# Reshaping a minibinder against a Candida cell wall protein

The target was a Candida protein annotated as a hyphally-regulated cell wall protein N-terminal domain-containing protein, and the sequence used may be a single domain of it.

Target sequence: MQLFQYISIIAFAAQTLAAKTRYQFFAKSEYDEINGHGLTFLPEGDAIDYFFVQNDGSTPASILTYNDEQQEFYFQVTPNLKLGLTKGGDILSLSLGTPLKADIGEDGIVTFDGSDKLHAVSHLHISNTGDNYAVIVGNFKGGFPFTIEAKEYTK

The starting design was an 88-residue helical minibinder: DKEREKEVRFILTILIQMLLKAIKRRDVNLMILVLESIVDYIKEVNMPVFDGTLKEFQAMAKDVEKKGPGVDFEKAYKKAQKLLKEVQ

Computed backbone of the complex, before any changes:
Amino acid sequence: MQLFQYISIIAFAAQTLAAKTRYQFFAKSEYDEINGHGLTFLPEGDAIDYFFVQNDGSTPASILTYNDEQQEFYFQVTPNLKLGLTKGGDILSLSLGTPLKADIGEDGIVTFDGSDKLHAVSHLHISNTGDNYAVIVGNFKGGFPFTIEAKEYTK
Amino acid sequence: DKEREKEVRFILTILIQMLLKAIKRRDVNLMILVLESIVDYIKEVNMPVFDGTLKEFQAMAKDVEKKGPGVDFEKAYKKAQKLLKEVQ
């Protein structure tokens, strides 16, 4: 009785898979220092190039757009200018460089080139960071290991 | 509305910070790209509170386009810092 409705819903959902969706990132970690904290960029000085785990979980996480056709996150600054989520020397960055190939799992966990491995690291000598953590993509001997949980922003 | 003005000021802050970085690096091509983005954005939002800001960035863009590497980067940097404070 509902079989035809399921087929129609599935076909409609397949047509919308290419839609661009907005997300906020939150750290998922066994470490209370960062668990549940949002990720943000800071439009101040040299910090503007990078994406941080907030030390203070009260600040709103930055809103990124995901293009599921290209599998890329970006921040649309203006209609004609966007900043791609990328890395510079293994540091998670928001810049004009080539964006990382990203996937969002069913559990909301983000992977970059098939890996969810990230480390929140303090004191990488990036000015104007406050007490926020820079993000190393991949393996690192220090900092707090974490994964990114992407939550859809529908405000 | 009030939420739109907050968003506009936030976007302008980002753009002007990008401009300051381009000036500091003396990257003329990036300066032109960001200045054009600022001018186009302010024109599109079309809010009277930013009319003076628009004129200042238009003048800066014209000067940078004309002089290229010969532009006075220190003067441009100080002007952009002033405009950032006015937008914030």

All structures and binding changes here were predicted by computer, not measured in the lab.

The binder laid its first helix across a mostly strand-built surface of the target. Its F10 rested on target F41 and P43, while I11, I14, L15 and M18 covered a largely hydrophobic patch formed by target F41, F75, V77, T78, L81 and L83. Binder Q17 touched target I48 and hydrogen-bonded to the backbone of G45, and binder K21 formed a salt bridge with target D49. From the second helix, L30 reached target L96 and Y41 reached target T78. Each trial made substitutions in the template, meaning the best design so far.

1. The first trial was I14Y+K21F. Binder I14 had rested on target F41, F75 and V77, and K21 had paired with target D49. When both substitutions were introduced, predicted binding declined sharply. No reliable placement of the binder emerged. A tyrosine may have been too large for position 14, though the two effects could not be separated.

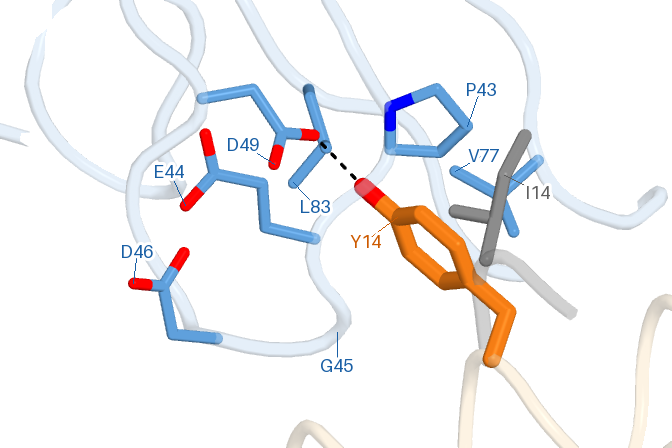
I14Y near target P43, E44, G45, D46, D49, V77 and L83, with the old side chain gray, the new one orange and target residues blue. These views use one predicted model apiece and draw its polar contacts as dashes; the description keeps to bonds found in a majority of the models.

2. Consider K21Y, which replaced the lysine paired with target D49. Relative to the template, predicted affinity was greatly raised. The binder shifted, and Y21 lay against target D46, A47 and L96. Binder K24 gained a salt bridge to target D46 and T13 met target P43, while I14 left target F41 and Y41 left target T78. The broad ring probably suited these loops better than a flexible lysine. This design became the template.

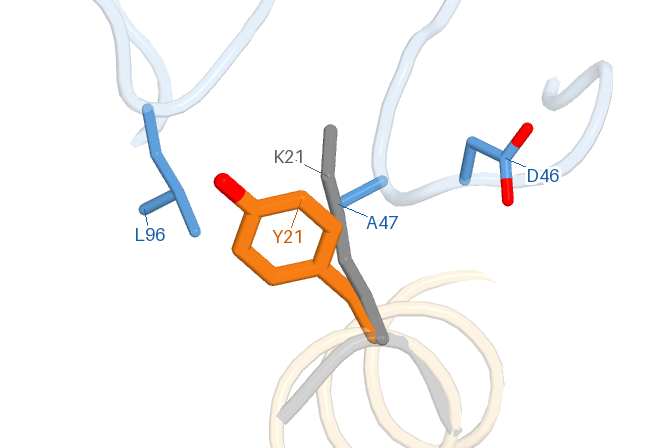
K21Y with target D46, A47 and L96, the old binder overlaid on the new pose.

3. E7Q+L33F changed a first-helix glutamate touching target Y6 and a second-helix leucine touching target L81. In this binder, the pair reduced modelled binding. Q7 made no lasting contact, F33 stayed on target L81, and binder S37 lost target T78 and L81. Either the lost glutamate contact or a nudge from the larger ring could have been responsible.

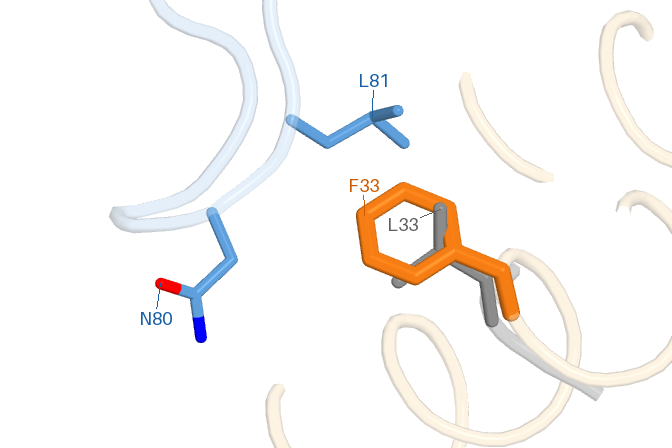
L33F beside target N80 and L81.

4. L15F enlarged a first-helix leucine that sat on target V77 and T78. When it entered the template, predicted binding fell steeply. The binder could no longer be placed with confidence. Since both side chains are hydrophobic, the likely problem was the ring's size and shape.

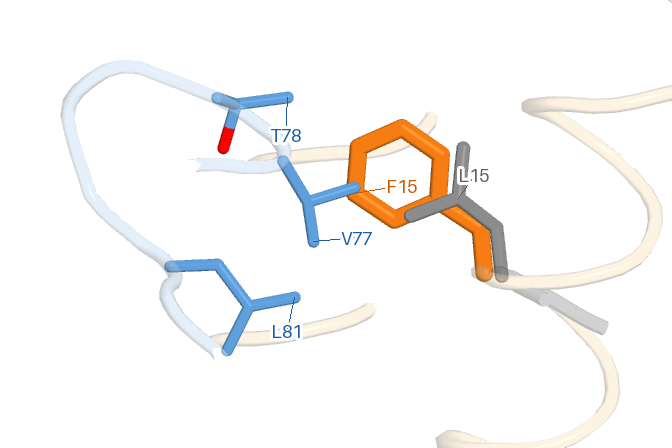
L15F with target V77, T78 and L81.

5. Next came I14H+L15W, where I14 had touched target P43 and V77, and L15 target V77 and T78. Computed affinity dropped far below the template's. There was no trustworthy pose to inspect, but a polar histidine and a bulky tryptophan could each have disrupted this close hydrophobic packing.

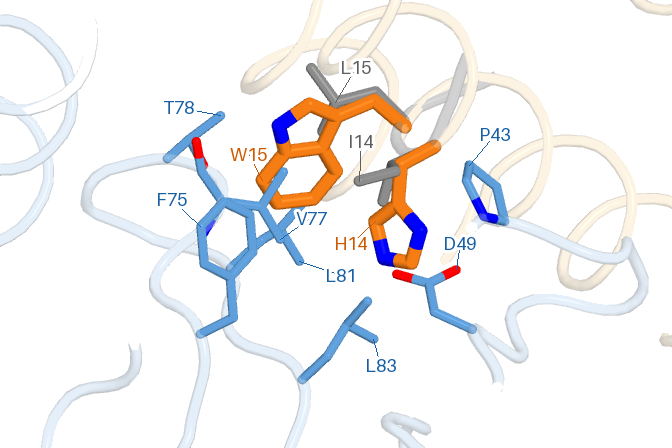
I14H+L15W overlaid on the earlier pose, with target P43, D49, F75, V77, T78, L81 and L83.

6. On the second helix, V34F replaced a valine lying against target L81. The substitution reduced predicted binding. F34 still touched that leucine but found no new partner, and binder S37 lost target T78. The extra bulk may have eased the helix away from the surface.

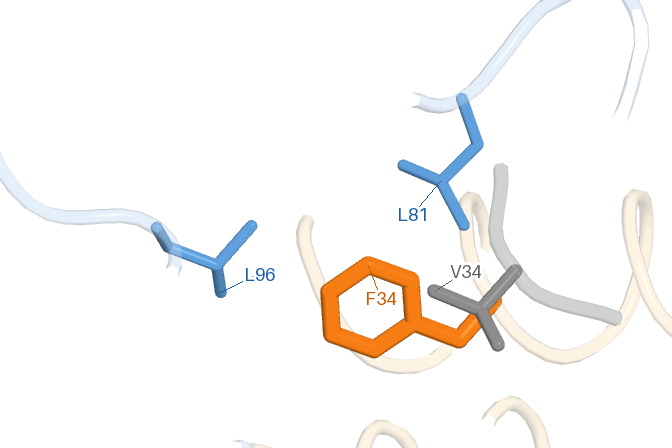
V34F near target L81 and L96.

7. I14L+L15V altered the isoleucine on target P43 and V77 and the leucine on target V77 and T78. With these in the template, modelled binding declined. L14 added target F75, but V15 only grazed the surface. Binder Q17 also lost its hydrogen bond, and S37 its contact with target T78. Valine was plausibly too short, although L14 may have shared the blame.

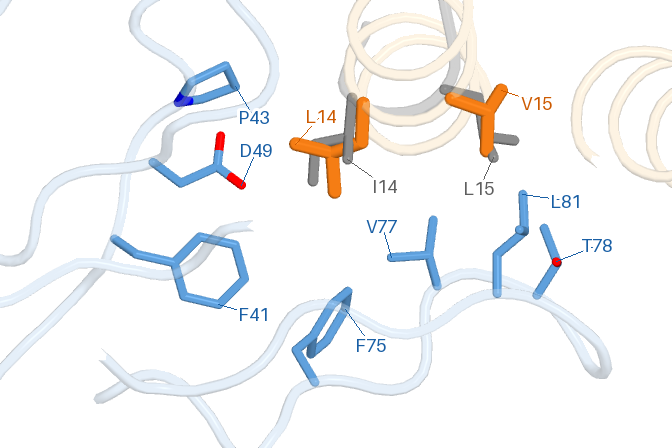
I14L+L15V among target F41, P43, D49, F75, V77, T78 and L81.

8. Consider M18I+K62E. Binder M18 had covered target L81 and L83, while K62, on the third helix, had no stable target contact. Predicted affinity was raised. I18 kept both leucines and added target A47, E62 stayed out of contact, and binder L33 and S37 let go of target L81. The compact isoleucine may have seated better, but the charge reversal could also have helped. Both substitutions were carried forward.

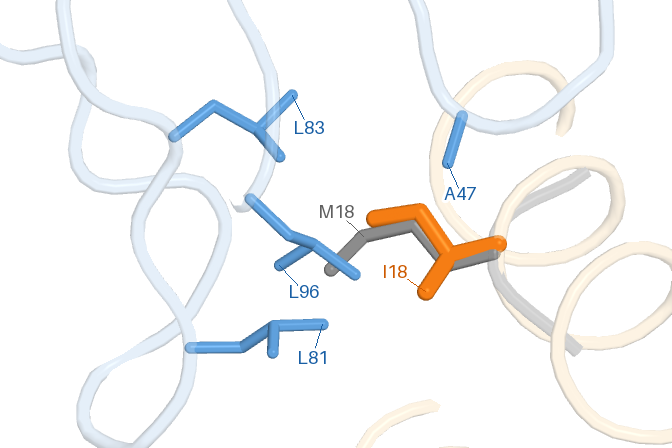
M18I with target A47, L81, L83 and L96.

9. K43E reversed the charge of a second-helix lysine with no regular partner on the target. It did not appreciably alter predicted binding. The glutamate found no partner either, which probably explained the indifference, and the template kept its lysine.

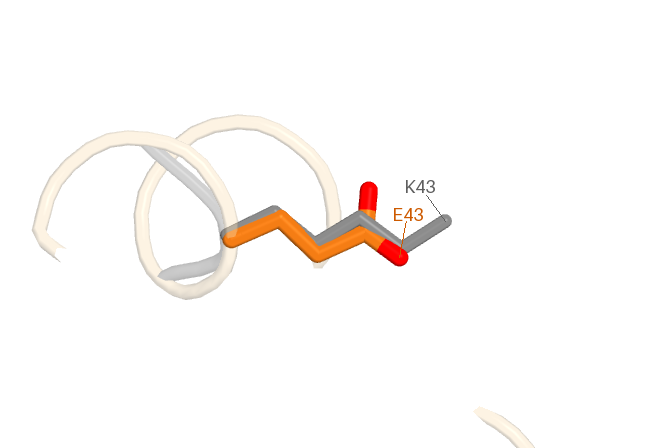
K43E, with no target residue near enough to draw.

10. In L15M+Q17M, methionines replaced the leucine on target V77 and T78 and the glutamine hydrogen-bonded to target G45. When they were introduced, computed binding declined. M15 kept the same neighbours, and M17 touched target P43 and G45 without the hydrogen bond. Losing that bond was a plausible cost, though neither substitution was tested alone.

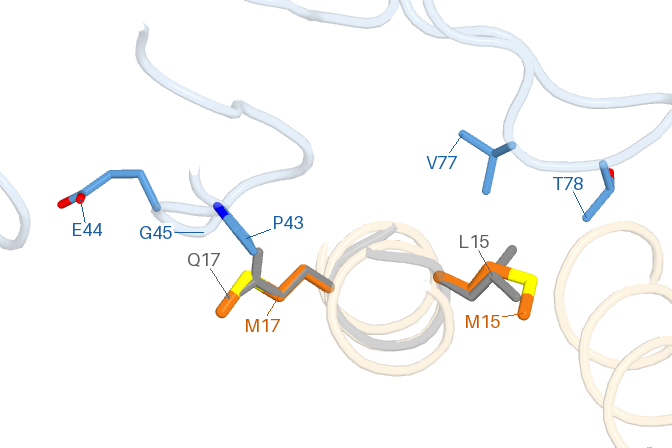
L15M+Q17M with target P43, E44, G45, V77 and T78, the old binder overlaid on the new pose.

11. Q17D+M31I changed the same glutamine on target G45, along with a second-helix methionine that made no consistent contact. Relative to the template, predicted affinity rose. D17 lay against target G45 and hydrogen-bonded to the backbone of D46 and A47, while I31 remained unengaged. A carboxylate readily accepts bonds from backbone NH groups, which may have outweighed repulsion from nearby target D49. Its effect was not isolated, and both substitutions joined the template.

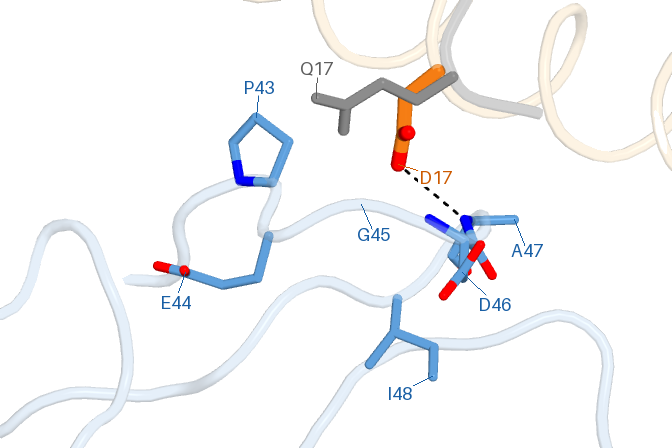
Q17D beside target P43, E44, G45, D46, A47 and I48.

12. Q58E replaced a third-helix glutamine that had no persistent contact with the target. In this binder, it left modelled binding about the same. E58 was also outside the interface, presumably too distant to matter, and was not kept.

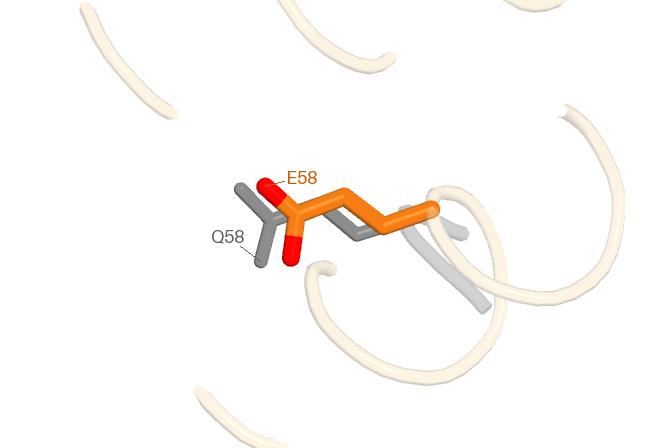
Q58E, with no target residue in drawing range.

13. L15Q+Y21K replaced the leucine on target V77 and T78 and the tyrosine on target D46, A47 and L96. Once both were introduced, predicted binding declined sharply. No dependable pose remained. Lysine had been compatible with the starting pose, so a polar glutamine in the hydrophobic patch probably compounded the loss of the ring.

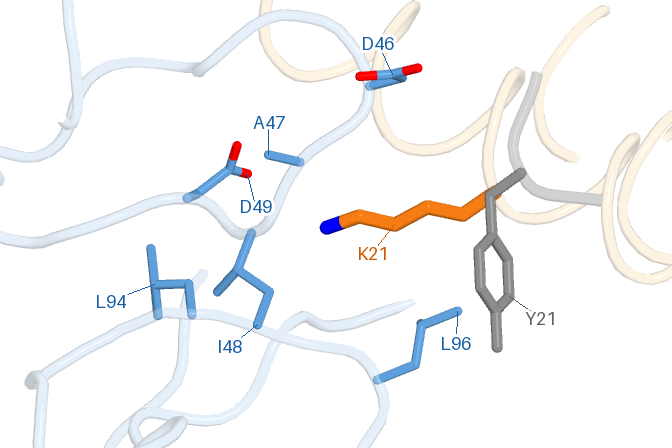
Y21K near target D46, A47, I48, D49, L94 and L96.

14. Take F10M+I18K. In this template, F10 rested on target F41 and P43, and I18 on target L83. Computed affinity was greatly lowered. The binder's position became uncertain, leaving no contacts to interpret. Burying a charge beside a leucine would likely be costly, as might giving up the aromatic packing at position 10.

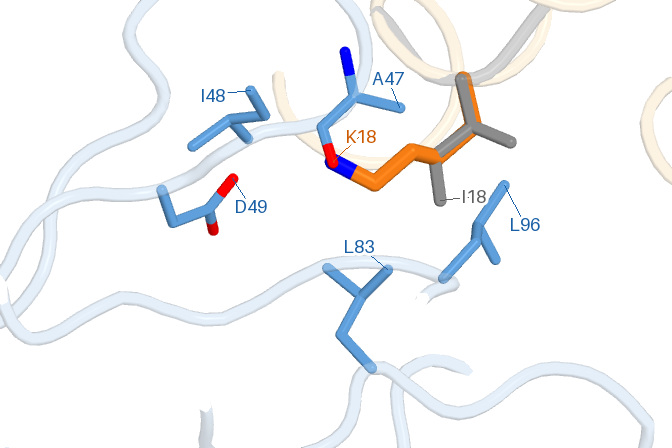
I18K overlaid on the earlier pose, with target A47, I48, D49, L83 and L96.

15. I14F+D17A changed the isoleucine on target P43, F75 and V77 and the aspartate bonded to the backbone of target D46 and A47. The pair severely reduced predicted binding. No convincing complex emerged. Alanine's side chain cannot make those hydrogen bonds, and phenylalanine may have crowded position 14, so either could have been at fault.

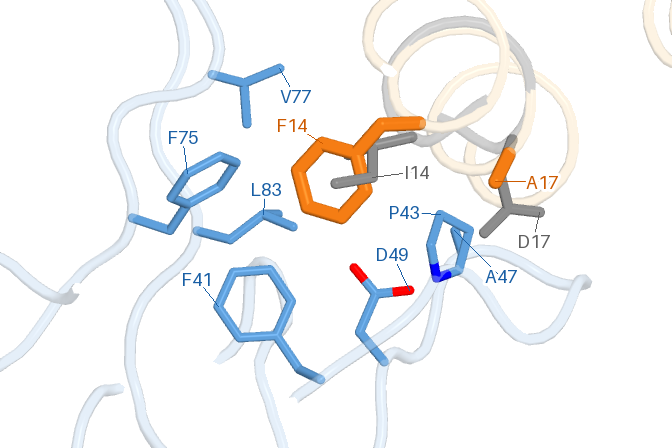
I14F+D17A with target F41, P43, A47, D49, F75, V77 and L83.

16. D17L+K24L put leucines at two positions that engaged target D46, D17 through the backbone and K24 through a salt bridge. When they entered the template, modelled binding fell steeply. L17 touched only target P43, L24 had no steady partner, and binder Y21 and S37 lost target D46 and T78, respectively. The loop apparently needed polar partners.

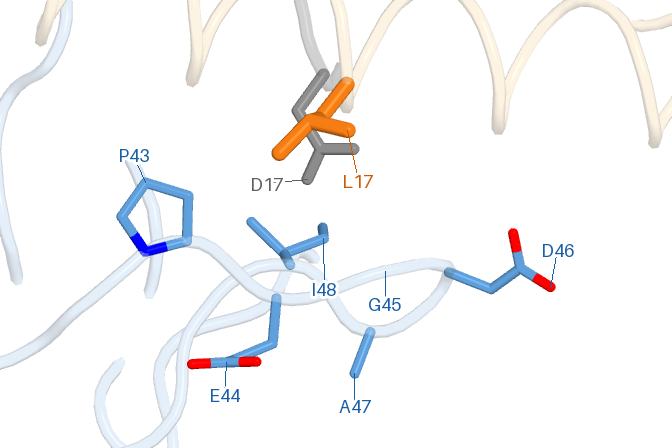
D17L beside target P43, E44, G45, D46, A47 and I48.

17. Consider K55E, at a third-helix lysine without a lasting target contact. Predicted affinity was neither clearly raised nor lowered. E55 did not engage the target either, suggesting that charge mattered little there. The template was unchanged.

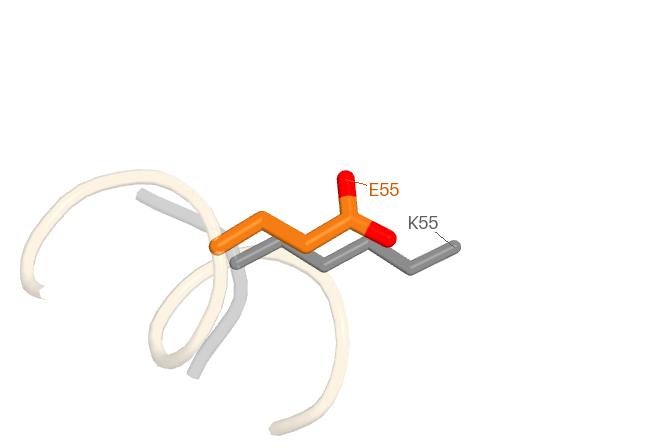
K55E, with no target residue close enough to show.

18. L33Y+S37H enlarged two second-helix residues: L33 had brushed target N80 and L81, and S37 had sat on target T78. Together they greatly reduced predicted binding. Y33 still made only glancing contact, while H37 touched target N80 and L81 and hydrogen-bonded to the N80 backbone. Binder I11 and Y41 gained contacts, but I14, I18 and Y21 lost target P43, L83 and L96, respectively. The added bulk may have levered the first helix out of its seat.

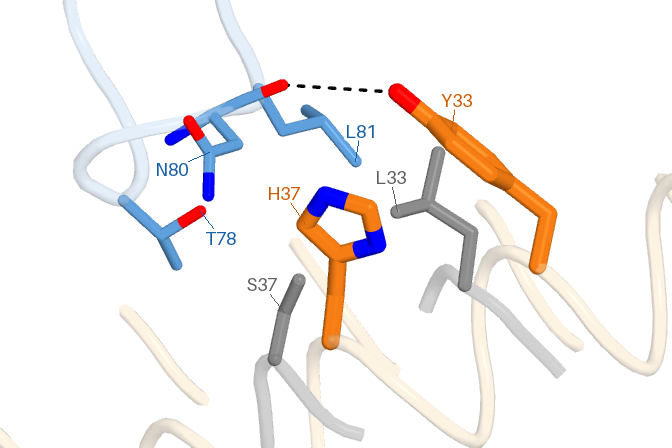
L33Y+S37H with target T78, N80 and L81.

The best design was the template from trial 11, carrying Q17D+M18I+K21Y+M31I+K62E. It was predicted to bind far better than the starting design, with a confidently modelled interface.

Final sequence: DKEREKEVRFILTILIDILLYAIKRRDVNLIILVLESIVDYIKEVNMPVFDGTLKEFQAMAEDVEKKGPGVDFEKAYKKAQKLLKEVQ

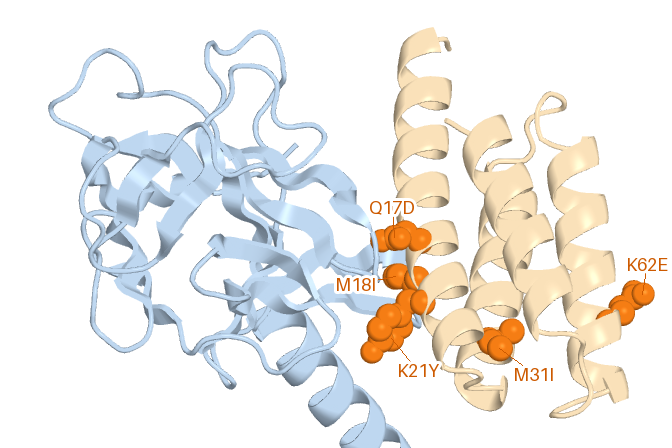
The whole final complex, with the target pale blue, the binder pale orange and side chains that differ from the start as orange spheres.

The predictions favored a binder whose first helix did two jobs. One was to cover the target's hydrophobic strands, with F10 on target F41 and P43, T13 on P43, and aliphatic I11, I14, L15 and I18 across target F75, V77, T78 and L83. Fit seemed to matter more than bulk: phenylalanine at binder position 15 was very harmful by itself, and every pair that changed 14 or 15 also lost ground.

The other job was to hold the target's turn from G45 to A47. There the predictions favored a short hydrogen-bond acceptor, aspartate, at binder position 17, a lysine at 24 facing target D46, and a tyrosine at 21 spanning target D46, A47 and L96. The tyrosine was the only gain traced to a single substitution.

On the binder's second helix, the predictions favored small side chains, with V34 on target L81 and S37 on target T78, while single charge changes at binder positions 43, 55 and 58 made little difference. They argued against rings at binder positions 14, 15, 33, 34 and 37, polar or charged residues at 14, 15 and 18, and nonpolar ones at 17 and 24, although most of those warnings came from paired substitutions.